The target is a MazG-like family protein from Streptomyces griseus.

Target sequence: MTTPDYWPTIDGLVDWLDERNGRPEPELTLRVLKLSEEVGEVAQAWIGFLGQNPRKGVTHRRVDVADELCDVIVTASVALASIVEDPASHFDKKLRQIAAARPRTP

Starting nanobody, numbered sequentially like the target rather than by an antibody scheme: QVQLVESGGGLVQPGGSLRLSCAASGFTNGISIVAWFRQAPGKEREGVSWLAISSGIKTYVDSVKDRFTISRHNANNTVYLQMNMLKPEDTAIYYCAALVNPNKRDRHLSIIYWGQGTQVTVSS

Structure prediction before any mutation:
């Protein structure tokens, strides 16, 4: 369990975005589609950490990868909180469903 | 001063082709997504295609899939929308949009910048 402030902090970010940008359809669409860019940032950081591009070598540290993963988590959380009323409850229910679907005795 | 400038619109016959360009200038922070939206008379602005800059992921709405292609030329910081097999229902003002994080500390504040639009008319 992370801190009890996680979803209230996410809601604060959403409120701030709403105040500045509103919630027209293009804004909501781009909150969701921002994930496609954040995933690319993770991939680039991971490749750079491994040094898989022989022309570039090692360009990233483990902490850079961790930071990009955090950005994905926060971006997804902001998107979820923008489209459902109770993102904490929605996420918890989904997490329980995923855990229960593992192939094992109930 | 940040700017998005669209070009390439015009009048074409059904079945024709056009290539729209979106040139970005004055952005001090990186653009995360470039998107094309369109607005037909009397309708709401709707998404057409999106390009995530770092990942290269391209997304299209179903009505333009296999007819439109979004692409980027790295050297000139320009994003294109190649529109083939144009239909009368593609008639609209096409807007380029860029999603930008203003700075590193505001990584999760994203601002949409819009171009002025370019008219595409598909008519016999």
């Amino acid at each position: 369990m992370t801190t009890p402030d996680y979803w209230p902090t996410i809601d604060g970010l959403v409120d701030w975005l709403d105040e500045r940008n509103g919630r027209p359809e293009p804004e909501l669409t781009l909150r969701v589609l921002k994930l496609s860019e954040e995933v690319g940032e993770v991939a680039q950081a991971w490749i750079g950490f491994l040094g898989q591009n022989p022309r570039k070598g090692v360009t990233h540290r483990r902490v850079d990868v961790a930071d990009e993963l955090c950005d994905v988590i926060v971006t997804a959380s902001v998107a979820l909180a923008s489209i459902v009323e109770d993102p904490a409850s929605h996420f918890d229910k989904k997490l329980r469903q995923i855990a229960a679907a593992r192939p094992r005795t109930p | 001063q940040v700017q998005l400038v669209e070009s390439g619109g015009g009048l074409v016959q059904p079945g024709g082709s056009l290539r729209l360009s979106c040139a970005a200038s004055g952005f001090t922070n990186g653009i995360s997504i470039v998107a094309w939206f369109r607005q037909a008379p009397g309708k709401e602005r709707e998404g057409v295609s999106w390009l995530a800059i770092s990942s290269g992921i391209k997304t299209y709405v179903d009505s333009v899939k296999d007819r439109f292609t979004i692409s980027r030329h790295n050297a000139n910081n320009t994003v294109y929308l190649q529109m083939n097999m144009l239909k009368p229902e593609d008639t609209a003002i096409y807007y380029c949009a860029a999603l930008v994080n203003p700075n590193k500390r505001d990584r999760h504040l994203s601002i949409i910048y819009w171009g002025q639009g370019t008219q595409v008319t598909v008519s016999s």

All structures here are computer models, and the effects on binding are predictions that no experiment has tested.

What happens when S54R puts a long, positive side chain into the nanobody's CDR2?

Prediction: Binding is essentially unchanged. The serine hydrogen-bonds to the target's E37 and E41. Arginine trades these side-chain bonds for a salt bridge to E41, while keeping the backbone bonds to target E37 and Q44. The exchange appears even, and the starting design remains the baseline.

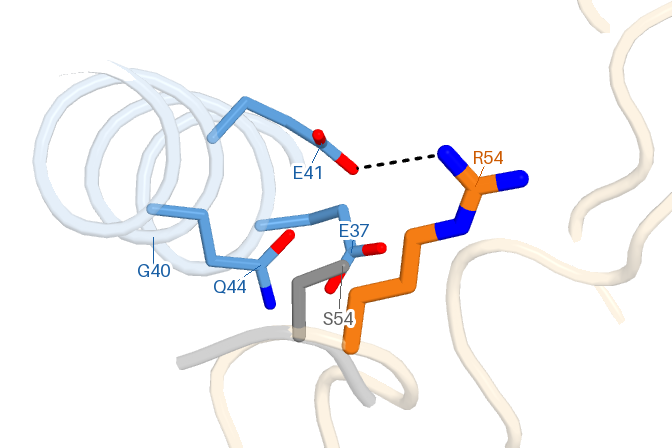
S54R beside target E37, E41 and Q44, with the old side chain in gray, the new one in orange and target residues in blue. Each close-up shows one of several predicted models, with close polar atoms joined by dashes; the text counts only contacts that most of the models share.

How does an aromatic ring fare in CDR3, with L99F?

Prediction: The mutation is predicted to impair binding. Leucine rests against the target's L30 and K34. Phenylalanine cannot be placed reliably in the model, so crowding by the ring is only a possible explanation. Leucine stays.

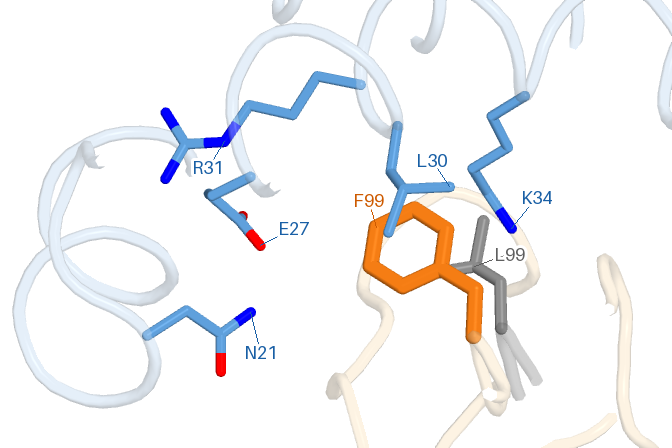
L99F with target L30 and K34 nearby.

Does it matter which positive residue CDR3 carries, as in R107K?

Prediction: Predicted affinity rises. Arginine forms salt bridges with the target's E68 and D71 and a backbone hydrogen bond to its K34. Lysine keeps these and also pairs with target E41, which gives up its bond to the nanobody's S54. The compact charged tip may fit better among the clustered acids. This candidate becomes the baseline.

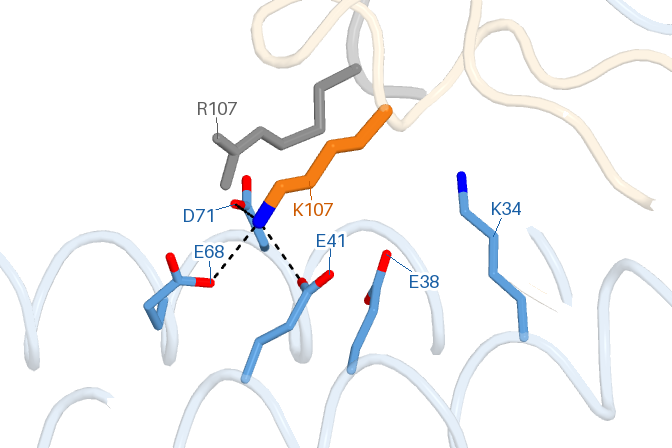
R107K among target K34, E41, E68 and D71.

What comes of placing neighboring aromatic residues in CDR3 with L109F/S110Y?

Prediction: The candidate is predicted to bind more tightly. F109 keeps the leucine's contact with target W16 and extends to R20. Serine at 110 hydrogen-bonds to target N21 and K34; tyrosine instead lies against L17, E27 and K34 and hydrogen-bonds to E27 and R31. The rings plausibly cover more of the helical surface, though this candidate cannot separate their contributions. Both join the baseline.

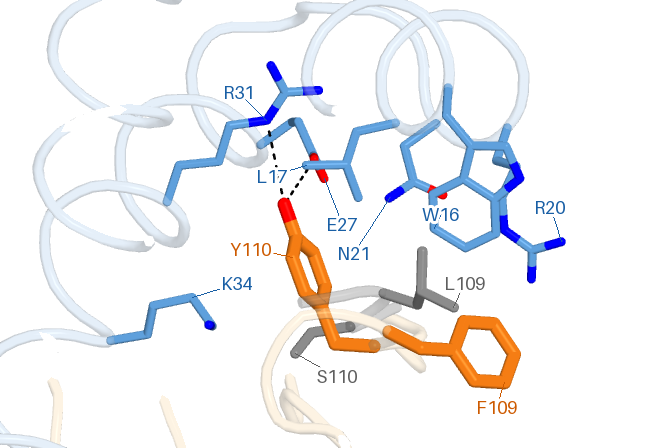
L109F/S110Y with target W16, L17, R20, E27, R31 and K34.

What if S54A/Y110F removes a hydroxyl from both CDR2 and CDR3?

Prediction: Predicted affinity falls. A54 keeps its backbone bonds but loses the side-chain bond to target E37. F110 still touches target L17 and K34 but cannot hydrogen-bond to E27 or R31. Either loss could contribute, and neither mutation is kept.

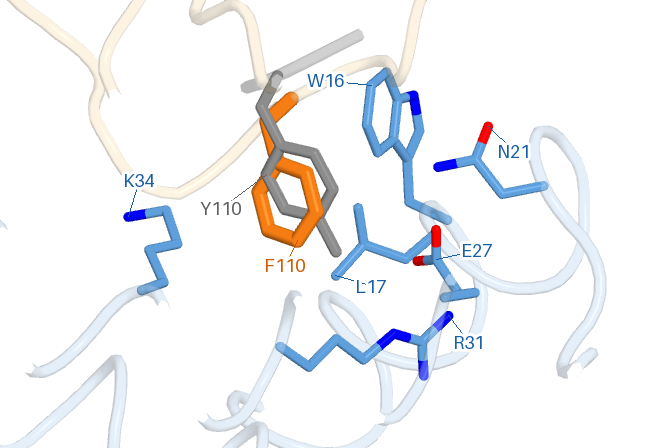
Y110F near target L17, E27, R31 and K34.

How does an amide compare with the CDR2 serine, in S54N?

Prediction: Modeled binding stays about level. Asparagine touches target E37 but lacks the serine's hydrogen bonds to E37 and Q44. The contacts do not explain why this costs so little. The baseline keeps serine.

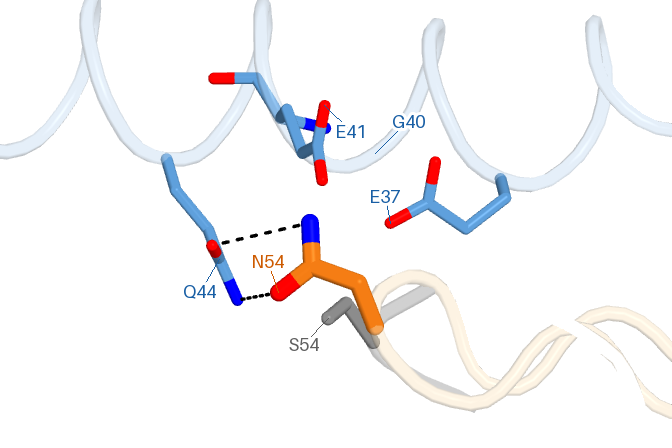
S54N next to target E37, E41 and Q44.

What does the flexible, nonpolar side chain of Y110M do in CDR3?

Prediction: It is predicted to diminish binding. Methionine touches target K34 and makes a backbone bond to N21, but the tyrosine's contact with L17 and its bonds to E27 and R31 disappear. A greasy chain seems a poor substitute for a ring with a polar tip, and Y110 stays.

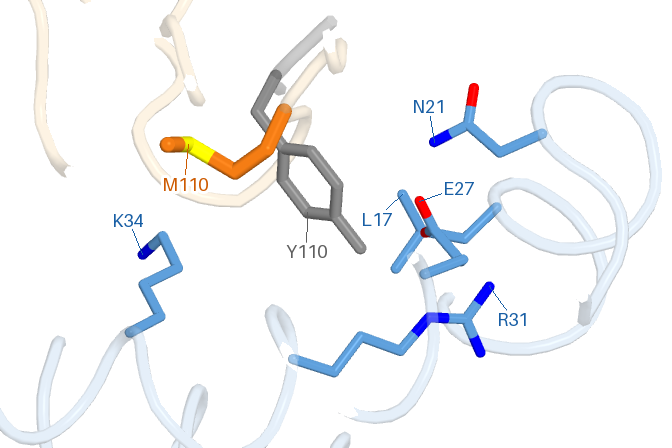
Y110M with target L17, N21, E27, R31 and K34.

What follows when H108V/Y110D replaces CDR3 rings with a branched residue and an acid?

Prediction: The candidate is predicted to bind far more weakly. Histidine hydrogen-bonds to target D71 and lies against V74 and T75, whereas valine makes only nonpolar contact with L13 and V74. D110 gains a salt bridge to target K34 and a backbone bond to N21, but abandons L17, E27 and R31. The new charge pair apparently cannot offset the combined losses, so the baseline stands.

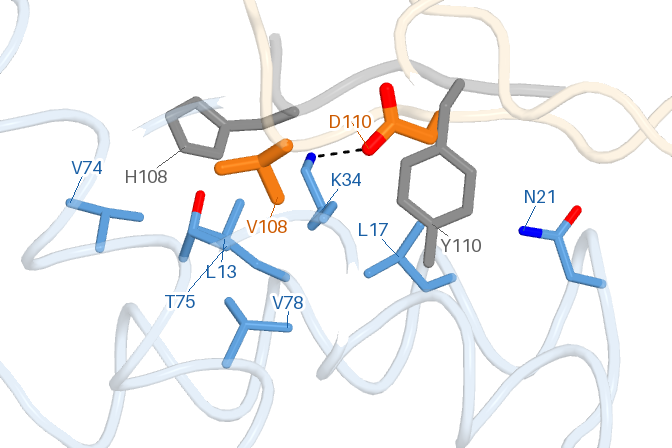
H108V/Y110D among target L13, L17, N21, K34, V74 and T75.

What is the effect of S54H in CDR2 together with I111E in CDR3?

Prediction: Predicted affinity hardly moves. H54 reproduces the serine's hydrogen bonds to target E37 and Q44. Position 111 only grazes target R20 as isoleucine, and glutamate skims R20 and N21 without forming a salt bridge. Neither mutation is carried forward.

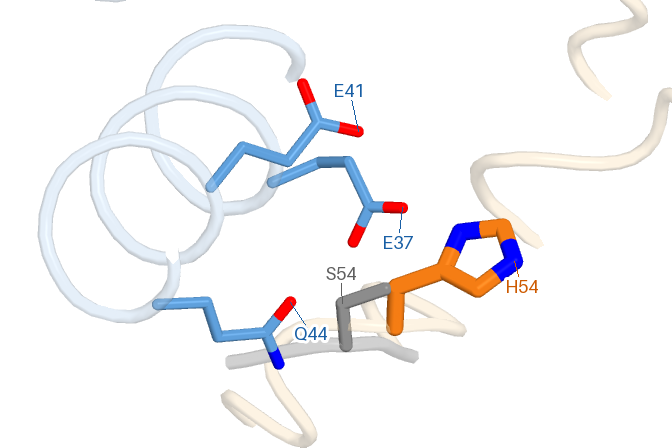
S54H beside target E37, E41 and Q44.

What happens when I112A trims a CDR3 side chain to a methyl group?

Prediction: The mutation is predicted to boost binding. Isoleucine leans on the target's E27 and L30. Alanine gives up those contacts, but its backbone hydrogen-bonds to target N21, and the nanobody's K107 gains a salt bridge to target E38. Less bulk may let the loop settle into a better position. This is the new baseline.

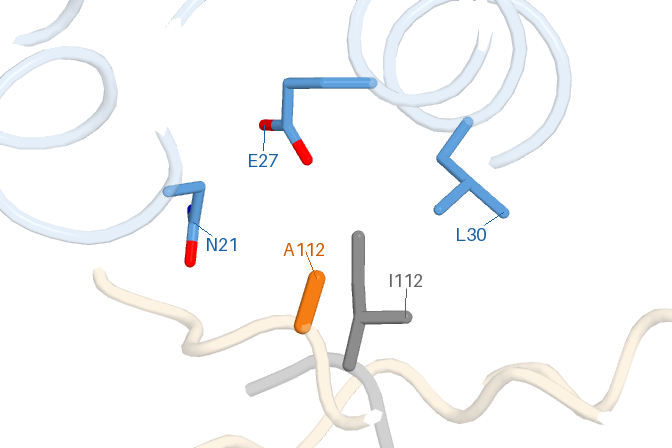
I112A near target N21, E27 and L30.

How does I53Y/L99T fare, with a ring in CDR2 and a smaller, polar residue in CDR3?

Prediction: No clear change in binding is expected. Position 53 bonds to target E37 through its backbone, which tyrosine does just as isoleucine does. T99 touches target L30 and K34, like the leucine. With those contacts preserved, the pair seems to offer little new, and the baseline is unchanged.

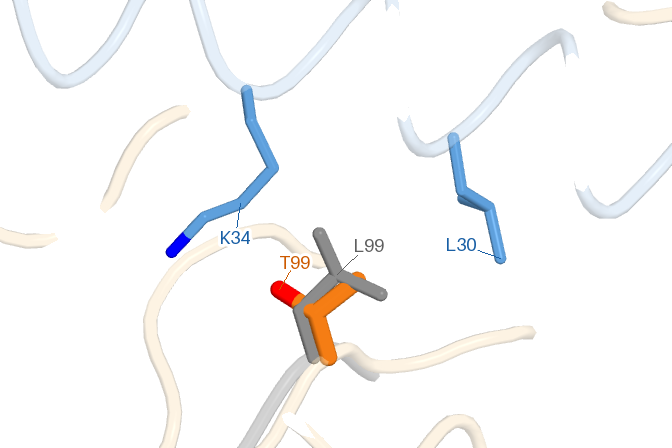
L99T with target L30 and K34.

What if Y110S returns this CDR3 position to its original residue?

Prediction: The reversal is predicted to impair binding. In the present baseline, tyrosine touches target L17 and K34, hydrogen-bonds to E27 and makes a backbone bond to N21. Serine retains only the backbone bond. Because the mutation is made alone, it shows that tyrosine itself is favored here, probably because it both covers the surface and reaches E27. Y110 remains.

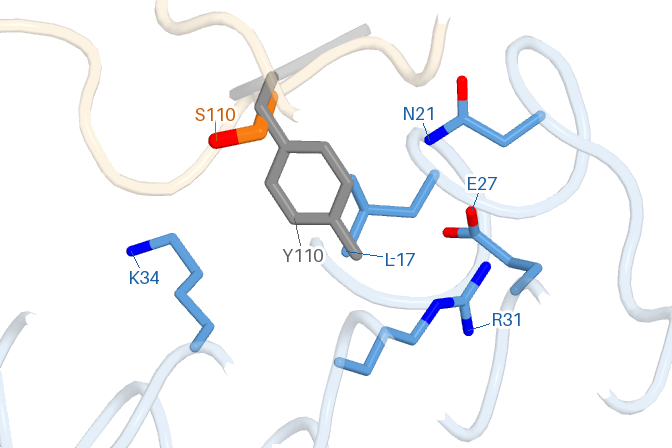
Y110S with target L17, N21, E27 and K34.

What do the larger side chains of S55V/H108Y do in CDR2 and CDR3?

Prediction: Predicted affinity drops. V55 touches target G40, E41 and Q44 but loses the serine's backbone bond to E37, and the nanobody's I57 loses contact with target S36. Y108 keeps the histidine's contacts with target D71 and V74, including the hydrogen bond. The visible losses are in CDR2, but neither mutation can be singled out, and both are dropped.

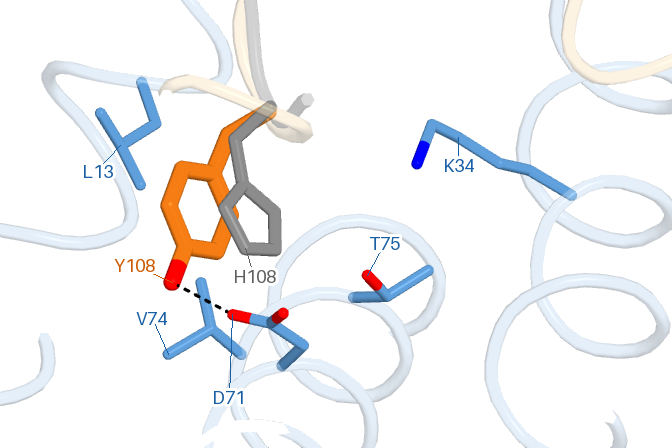
H108Y near target D71, V74 and T75.

How does a negative charge in CDR3 behave, with A112E?

Prediction: It is predicted to diminish binding sharply. Glutamate touches target N21 and L30 but sits close to the like charge of E27. The backbone bonds from nanobody positions 110 and 112 to target N21 vanish, as does K107's salt bridge to target E38. Repulsion and added bulk probably unsettle the loop, so alanine stays.

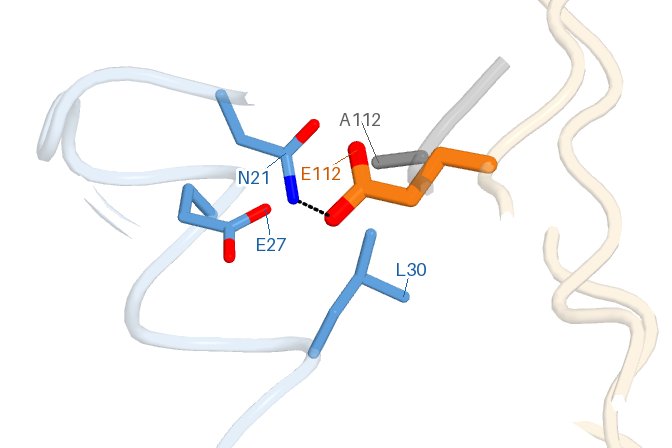
A112E beside target N21, E27 and L30.

What results from W50D/I111T, which makes hydrophobic positions in CDR2 and CDR3 polar?

Prediction: The pair is predicted to improve binding. D50 touches target L33, as the much larger tryptophan does. Isoleucine at 111 only brushes target N21, while threonine hydrogen-bonds to R20, and the nanobody's A97 now meets target L30. The new bond may help, but the mutations are not tested separately, and the contacts reveal no advantage for aspartate. Both enter the baseline.

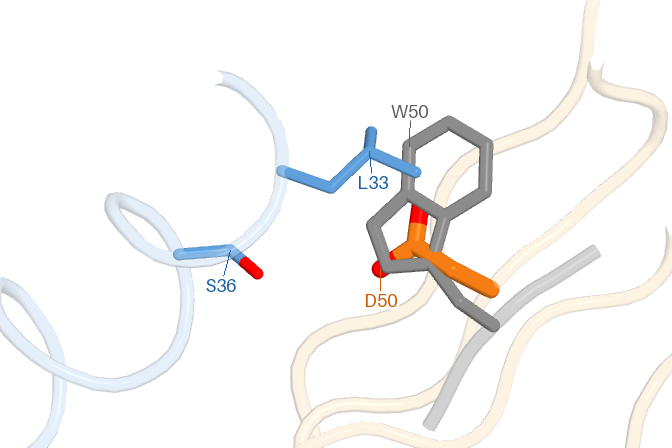
W50D with target L33 and S36.

What does G30R, a positive charge in CDR1, do?

Prediction: Expected binding is much the same. Neither glycine nor arginine makes lasting contact with the target, so the charge seems to have no partner within reach. The baseline keeps glycine.

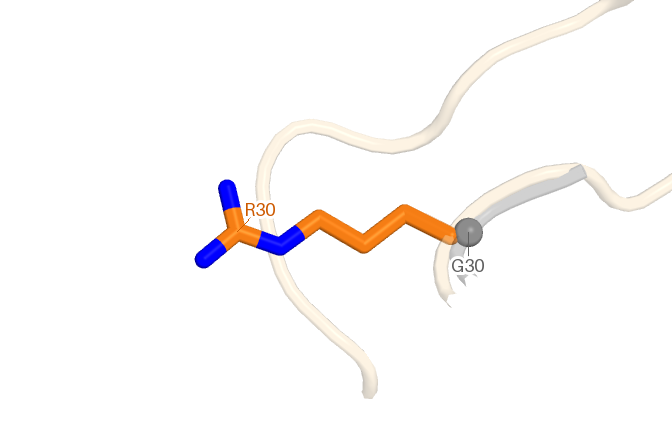
G30R, with no target residue close enough to be drawn.

And what if that arginine has an acidic neighbor in CDR1, as in N29D/G30R?

Prediction: Predicted affinity holds steady. Both positions stay clear of the target before and after the change, which probably leaves their charges little influence. Neither mutation is adopted.

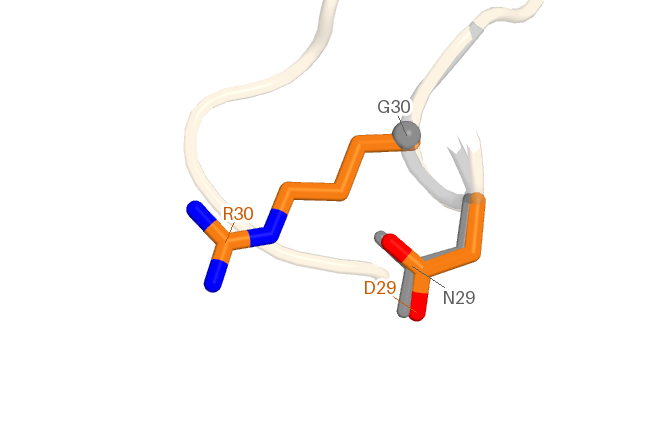
N29D/G30R, with no target residue near enough to show.

What happens when H108F/F109L shifts the phenylalanine one place along CDR3?

Prediction: This candidate is predicted to bind more weakly. F108 lies against target D71, V74 and T75 but cannot make the histidine's hydrogen bond to D71. L109 still touches target W16 but loses the phenylalanine's contact with L13. Either loss may matter, and the baseline stands.

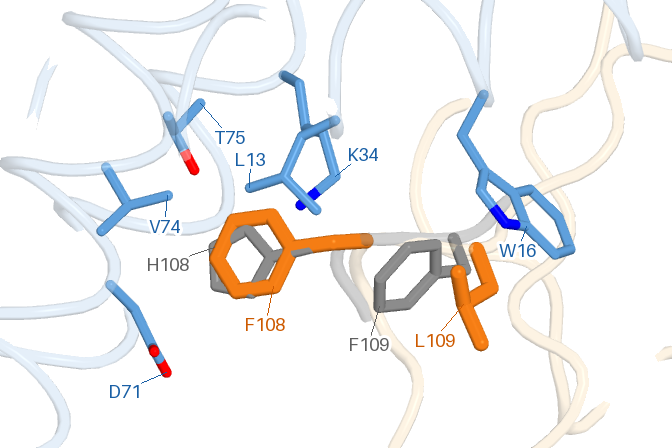
H108F/F109L among target L13, W16, D71, V74 and T75.

The best design overall carries W50D/R107K/L109F/S110Y/I111T/I112A. It is predicted to bind much more tightly than the starting nanobody, and its interface is modeled with confidence.

Final sequence: QVQLVESGGGLVQPGGSLRLSCAASGFTNGISIVAWFRQAPGKEREGVSDLAISSGIKTYVDSVKDRFTISRHNANNTVYLQMNMLKPEDTAIYYCAALVNPNKRDKHFYTAYWGQGTQVTVSS

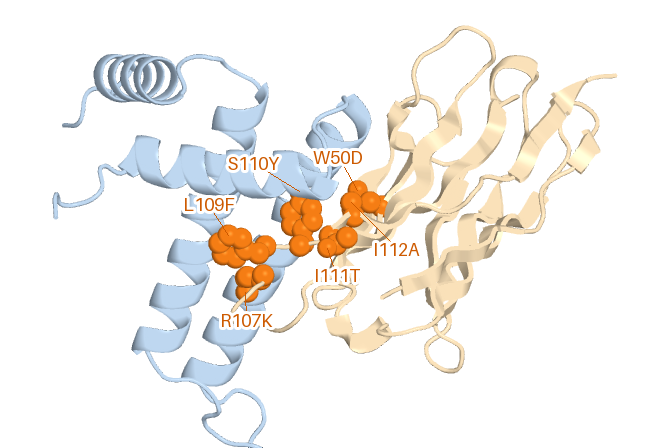
The final complex, with the target in pale blue, the nanobody in pale orange and the side chains that differ from the start as orange spheres.

Against this helical target, the predictions favor a carefully fitted CDR3. They prefer lysine to arginine at nanobody position 107, facing the target's acidic E38, E41, E68 and D71. At 110 they favor tyrosine, with its ring against target L17 and K34 and its hydroxyl reaching E27. At 112 they favor a small, uncharged residue whose backbone can bond to target N21. H108 at target D71 and V74, F109 at L13 and W16, T111 at R20 and D50 at L33 also belong to the preferred set, though each is judged only alongside another mutation.

CDR2 holds target E37 and Q44 largely through its backbone, and position 54 accepts serine, arginine or asparagine with little predicted difference. The nanobody's I33, F37, L99 and W114 supply nonpolar contact along the target helix from P26 to K34. The predictions argue against phenylalanine at 99, replacing the tyrosine at 110 and, especially, an acid at 112 beside target E27. They show no gain from charges at nanobody positions 29 and 30, away from the interface.